# Designing an antibody Fv against a Bacillaceae DUF2479 domain-containing protein

The target is a DUF2479 domain-containing protein from Bacillaceae: MLEIQIQSTNVRYQDNEVSSINVQFQARDPEGTINLNGYIPLKAEEYAGNESLSSLTVLVRTKLIERLQIQPTSTVEA

The starting Fv, numbered sequentially along each chain: VH: QVQLVQSGAEVKKPGSSVKVSCKASGYNFTYDYINWVRQAPGQGLEWMGRVIPYDGDTDYAEKFKKRVTITADKSTSTAYMELSSLRSEDTAVYYCARQKISSPALVYWGQGTLVTVSS VL: EIVLTQSPDFQSVTPKEKVTITCSANSAVQFIYWYQQKPDQSPKLWVHGNKNLESGVPSRFSGSGSGTDFTLTINSLEAEDAATYYCHHTGFRTGTFGGGTKVEIK

Co-folded model of the target and the binder:
Amino acid sequence: MLEIQIQSTNVRYQDNEVSSINVQFQARDPEGTINLNGYIPLKAEEYAGNESLSSLTVLVRTKLIERLQIQPTSTVEA
Amino acid sequence: QVQLVQSGAEVKKPGSSVKVSCKASGYNFTYDYINWVRQAPGQGLEWMGRVIPYDGDTDYAEKFKKRVTITADKSTSTAYMELSSLRSEDTAVYYCARQKISSPALVYWGQGTLVTVSS
Amino acid sequence: EIVLTQSPDFQSVTPKEKVTITCSANSAVQFIYWYQQKPDQSPKLWVHGNKNLESGVPSRFSGSGSGTDFTLTINSLEAEDAATYYCHHTGFRTGTFGGGTKVEIK
């Protein structure tokens, strides 16, 4: 399992409300052969109530898994 | 299909403790909060706390902080709420509810567990 | 420590008439969630993120508000809408429900 470390959060406000959040992270395997860095954008509602390191780690893990999964090819009808 | 199945009703004496279980199925238990909410007869909903099974991190309402312990067992996909030093005013239905990590909403609720505290 | 105050505590309303339920926070909150609860049932999520109806919620319901004042409206009350409605907020390390508003058919 990749170990995820939250590095920072960049919260942007509009009209005194949260408008967007970027969560900087590092992910490494225990053996040290994989090292990933980046950020995950969150919507304001995804961030609300999930501001702890525990919940942010889970959010980042979940979104990384989604991005690594093979996505079905969609057929778009004009 | 998401299900939260709670343990059965209990009758307790003042001063004792109760531990209610909430067995989850149909989703990945590790990554979502389980919240505990109680409702005394004829009264409103009262949030008690939550746990995220991922690392066992908890948050407690200040009112219950000294008497409640919320835990999760990932191996059985079961959350627990233990309330100690019971009083008659703790008589209530106790609900568990799943909060998906992507939202603060409590979308899926258990059936509730009636705990009656009487002398 | 957010406190949500709902008003009124109780309404008895003639069918087809408008129901208005308010939820006031003691300081500004960004997101409020509404729940419907019928007797002897678990609560159901009804409105999320202030105004977004959950799947299956009739369009006669609407949510509105921002800051400290939020409203749930039923524009034409039906018999099946008789229930207790709760507003809810989740913040850092806390969660809070309003006291509830019981709606009955007159």

All structures and binding effects here are computed predictions that only experiments could confirm.

## The heavy-chain loops around target N50

The first variant combines heavy Y33N and heavy S103N, and the modelled interface deteriorates relative to the starting design, our initial template. Heavy Y33 in CDR-H1 rests against target S55, whereas the shorter asparagine only grazes target N50 and S55. In CDR-H3, heavy N103 makes firmer contact with target E45 than the serine does, but heavy I52 and I101 lose packing against target V58 and S55, respectively. The gains around E45 apparently fail to cover these losses.

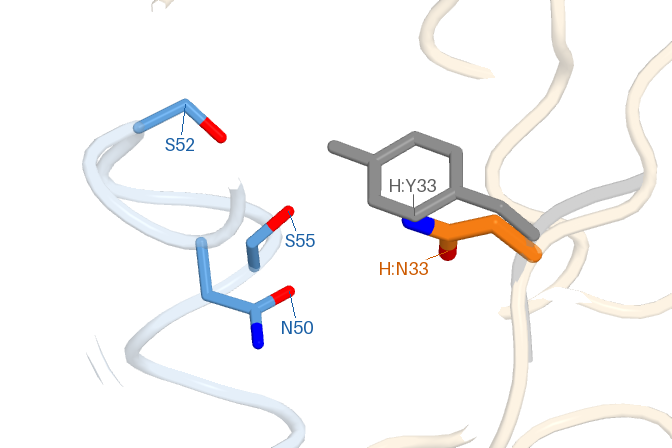
Heavy Y33N beside target N50, S52 and S55, with the old side chain gray, the new one orange and target residues blue. Throughout, dashed lines are the polar contacts of just the one model drawn; the text follows the consensus of the predictions, so the two can differ.

Pairing heavy Y33N with heavy I101L also gives a poorer predicted binder. Heavy I101, in CDR-H3, lies against target S55, V58 and L59 and hydrogen-bonds to N50 through its backbone. Leucine keeps V58 and L59 and reaches T62, but gives up S55 and the hydrogen bond. Heavy N33 again makes only glancing contact, making it a shared suspect in both variants.

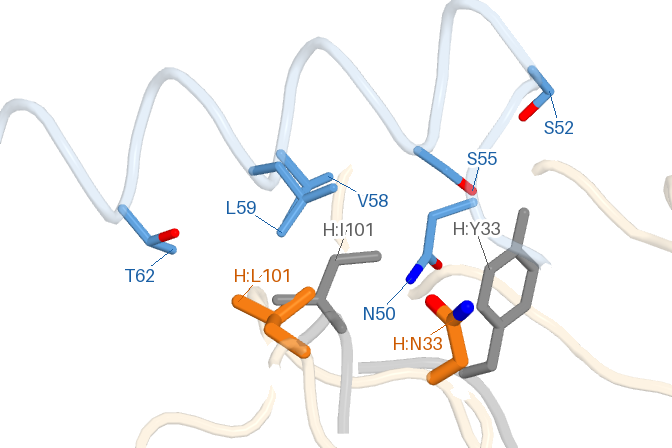
Heavy I101L and Y33N with target N50, S52, S55, V58, L59 and T62.

With heavy R50I and heavy S102A, the modelled interaction gets much weaker. In the template, heavy R50 in CDR-H2 hydrogen-bonds to the backbone of target G49, while heavy S102 in CDR-H3 brushes target E45, E46, N50 and L59. Both swaps remove polar groups facing a largely polar surface. The variant cannot be placed reliably on the target, however, so there are no new contacts to interpret.

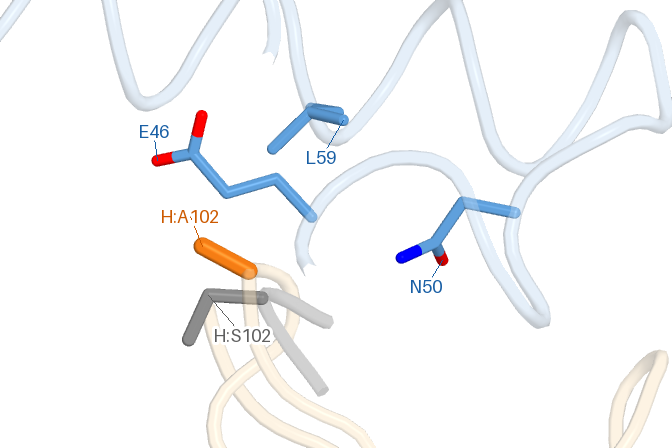
Heavy S102A with target E46, N50 and L59.

## CDR-H3, CDR-L3 and CDR-H1

Heavy L106K and light T90R come next, and the modelled interface improves. Heavy L106 in CDR-H3 has no lasting contact, and the lysine only skims target E77. At light 90 in CDR-L3, threonine and arginine alike just brush target G49. The clearer changes lie elsewhere: heavy Y33 gains hydrogen bonds to target N50 and the G49 backbone, and heavy R98 forms a salt bridge with target E77. Added positive charge may suit this acidic target, though neither swap can be credited alone. Both enter the template.

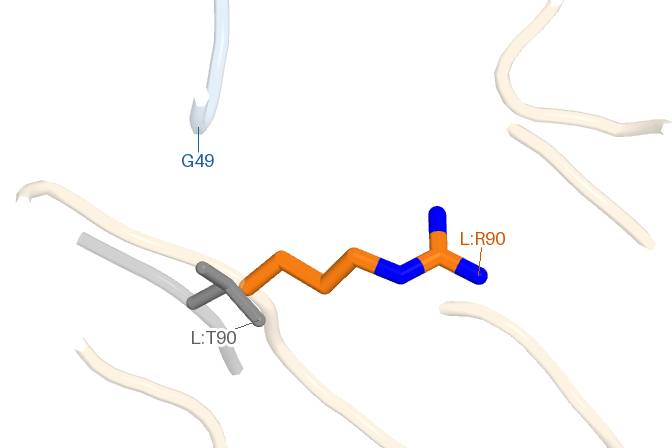
Light T90R beside target G49.

The variant carrying heavy Y33L and light R93V is a far poorer predicted binder. Heavy Y33 now sits against target N50 and hydrogen-bonds to N50, S55 and the G49 backbone. Leucine has no hydroxyl to make such bonds and keeps no stable contact. In CDR-L3, light R93V merely trades a faint touch on target S52 for one on E51. Losing the tyrosine is the more visible cause, although the lost positive charge could contribute.

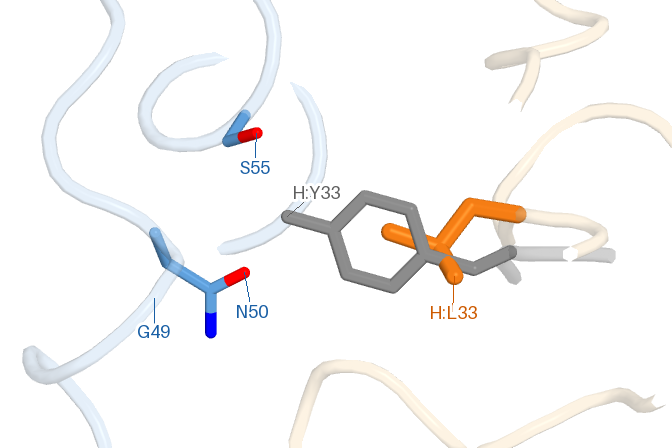
Heavy Y33L with target G49, N50 and S55.

The modelled interface also deteriorates sharply with heavy Y31T and light F31G. Heavy Y31 in CDR-H1 spans target V58 and R61, while threonine retains only V58. Light F31 in CDR-L1 covers target A44, E45 and A48, and glycine leaves them all. New CDR-H3 contacts, including a salt bridge from heavy K100 to target E66, seem a poor exchange for the broad surfaces of the aromatic rings.

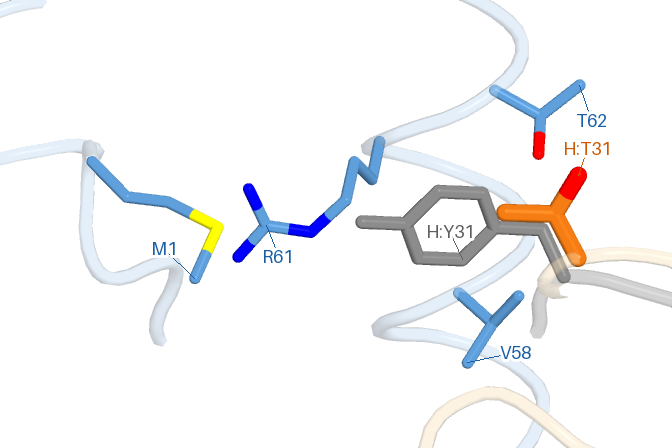
Heavy Y31T with target M1, V58, R61 and T62.

Heavy N28T leaves the modelled interaction essentially unchanged. Neither side chain at this CDR-H1 position engages the target consistently, and the accompanying loss of contact between heavy Y54 and target T57 appears to cost little. The template keeps its asparagine.

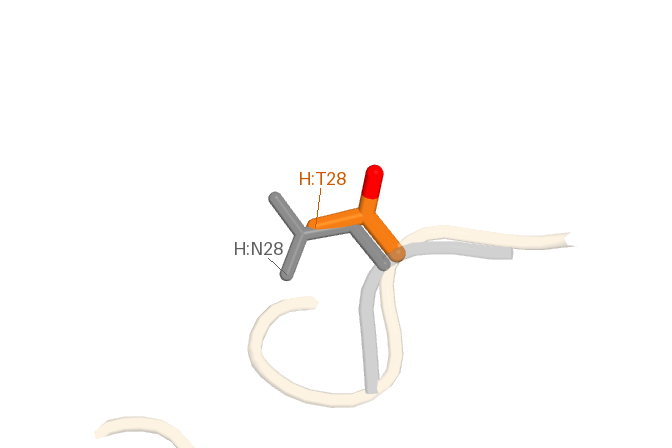
Heavy N28T, with no target residue near enough to draw.

Combining heavy R98S and heavy I101L likewise makes little difference to predicted binding, and neither swap is kept. Serine gives up the CDR-H3 salt bridge to target E77, suggesting that this bridge is dispensable. Here leucine reproduces the isoleucine's contacts with target N50, S55, V58 and L59, including the backbone hydrogen bond. Either branched hydrophobic side chain therefore seems able to fill the site.

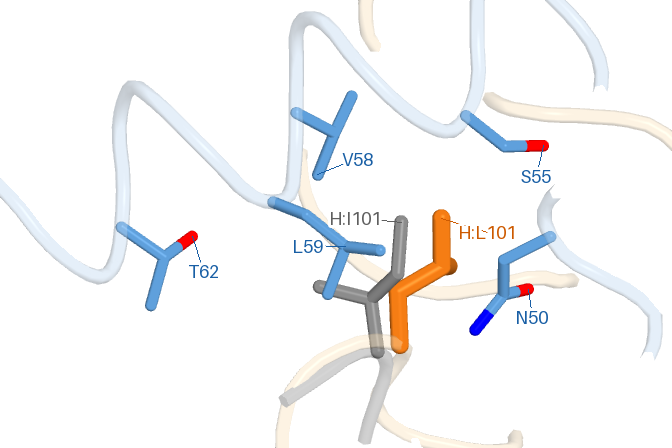
Heavy I101L with target N50, S55, V58, L59 and T62.

On its own, heavy Y33N makes the modelled interaction weaker. Asparagine keeps none of the tyrosine's hydrogen bonds to target G49, N50 and S55, and heavy Y31 shifts from target V58 and R61 to I65. This isolates a swap previously seen only in pairs. Polarity alone appears insufficient: the position probably needs a long, rigid ring to deliver a hydroxyl to the target.

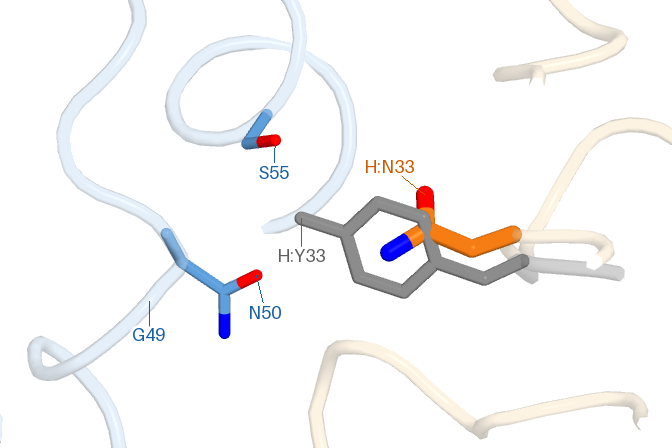
Heavy Y33N with target G49, N50 and S55.

## CDR-H2 and the light-chain loops

Heavy D57F together with light G91L yields a poorer predicted binder. In CDR-H2, heavy D57 contacts target S54, and phenylalanine extends this to S52. In CDR-L3, light G91 skims target G49 and E51, while leucine skims only E51. Contact with target S52 also passes from light F92 to light R93. The ring may be ill suited to polar serines, or leucine may disturb a loop that favors glycine, but the contacts do not settle the matter.

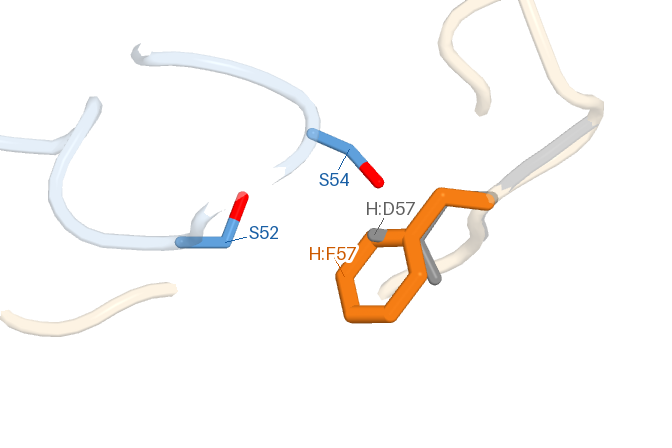
Heavy D57F with target S52 and S54.

With light G95P, the modelled interaction gets stronger. Neither glycine nor proline at this CDR-L3 position holds a contact with the target, so the effect is presumably indirect. Proline restricts the backbone and may steady the loop, where light R90 now hydrogen-bonds to the backbone of target A48. Meanwhile heavy I52 moves from target V58 to S54 and S55, and heavy R50 releases target G49, so that hydrogen bond seems optional. The proline joins the template.

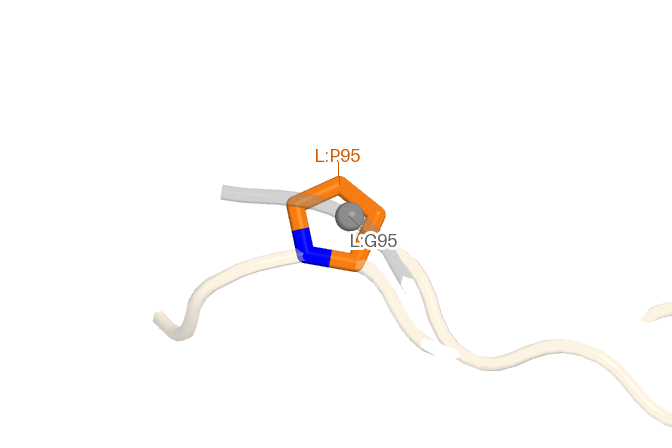
Light G95P, with no target residue within drawing range.

Swapping in light Q30R and light R90E makes the modelled interface deteriorate greatly. Light Q30 in CDR-L1 lies against target E17 and hydrogen-bonds to the V18 backbone, whereas arginine only brushes target V18 and A44. Glutamate at light 90 cannot donate a hydrogen bond to the target A48 backbone as arginine does, and it brings negative charge to an acidic region. Either loss could matter. The arginine at light 30 makes no salt bridge with target E17, a reminder that opposite charges need suitable geometry to pair.

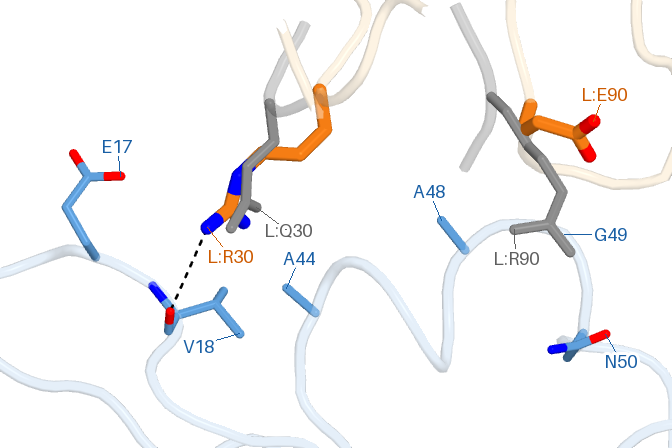
Light Q30R and R90E with target E17, V18, A44, A48, G49 and N50.

Heavy I52T with light G91H produces a much poorer predicted binder. The CDR-H2 isoleucine sits against target S54 and S55, but the smaller threonine only grazes S55 and V58. Light H91, like the glycine, makes only faint contact, yet its neighbors suffer: light R90 loses its bond to target A48, and light F92 leaves target V18 and Y47. Bulk at light 91 may distort CDR-L3, which would also fit the leucine variant, although neither swap is tested alone.

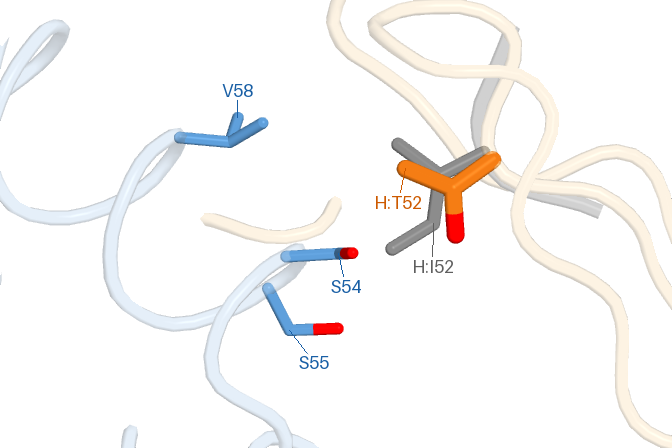
Heavy I52T with target S54, S55 and V58.

The modelled interaction gets far weaker with heavy K106L and light R90S. Neither residue at heavy 106 has a stable contact, but serine at light 90, probably too short, loses the bond to the target A48 backbone. Heavy Y33 also loses its bond to target G49, and a new backbone hydrogen bond between light G91 and target G49 does not compensate. Together with the glutamate variant, this points toward light R90, without excluding a role for the charge of heavy K106.

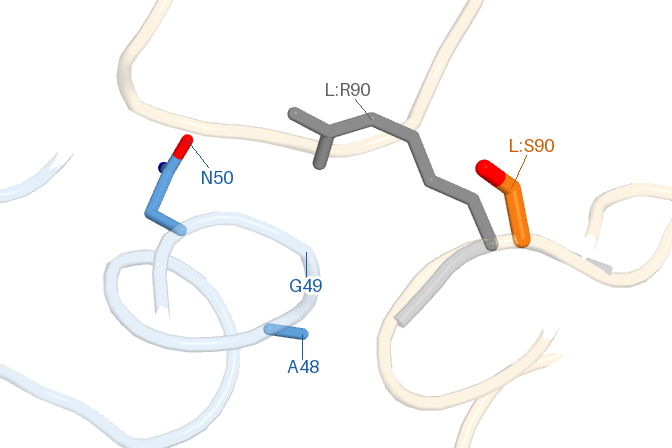
Light R90S with target A48, G49 and N50.

Light G49D, in CDR-L2, causes the modelled interface to deteriorate. The glycine's backbone hydrogen-bonds to target E45. Aspartate still touches E45 but loses that bond and sets one negative charge beside another, while light H48 also loses its bond to E45. Repulsion probably disrupts this cluster of hydrogen-bond donors.

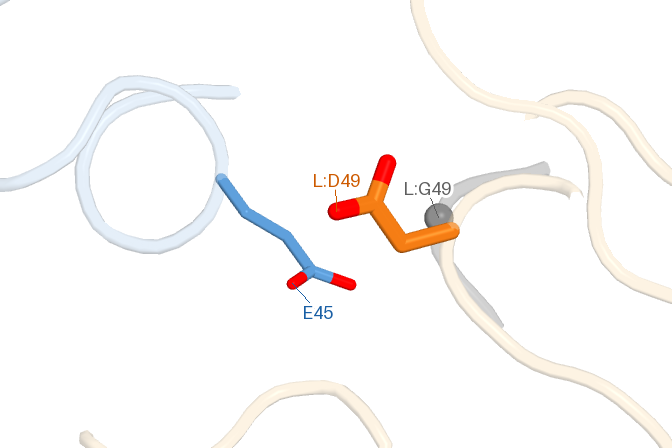
Light G49D beside target E45.

## The resulting interface

The best design carries heavy L106K, light T90R and light G95P. It is a far better predicted binder than the starting Fv, and its interface is modelled with confidence.

Its sequence is: VH: QVQLVQSGAEVKKPGSSVKVSCKASGYNFTYDYINWVRQAPGQGLEWMGRVIPYDGDTDYAEKFKKRVTITADKSTSTAYMELSSLRSEDTAVYYCARQKISSPAKVYWGQGTLVTVSS VL: EIVLTQSPDFQSVTPKEKVTITCSANSAVQFIYWYQQKPDQSPKLWVHGNKNLESGVPSRFSGSGSGTDFTLTINSLEAEDAATYYCHHRGFRTPTFGGGTKVEIK

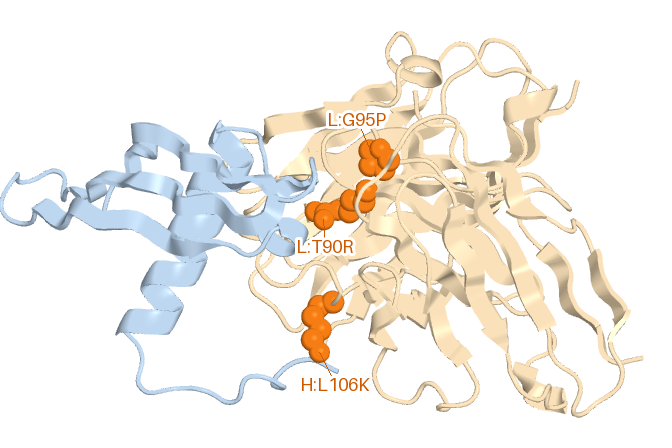
The whole final complex, with the target pale blue, the binder pale orange and side chains that differ from the start as orange spheres.

## What the target wants

Along the target helix bearing S54, S55, V58, L59 and R61, the predictions favor substantial hydrophobic and aromatic side chains: tyrosine at heavy 31, isoleucine at heavy 52, and isoleucine or leucine at heavy 101. Heavy Y54 and D55 add hydrogen bonds to target R61 and S54, though neither is varied here.

At the target loop from A48 to S52, they favor hydrogen-bond donors with reach, namely tyrosine at heavy 33 and probably arginine at light 90. Light F92 supplies a broad aromatic contact, with glycine at light 91 and proline at light 95 likely supporting the shape of CDR-L3.

Around target E45, the favored arrangement is the ring of light F31 together with hydrogen bonds from light Y33, H48 and the G49 backbone. Light Q30 extends the interface to target E17 and V18.

The predictions argue against negative charge near target E45 or A48, against shrinking the contacting aromatics, and, more tentatively, against bulk at light 91. An added contact or salt bridge is a poor guide by itself when it comes at the expense of this arrangement.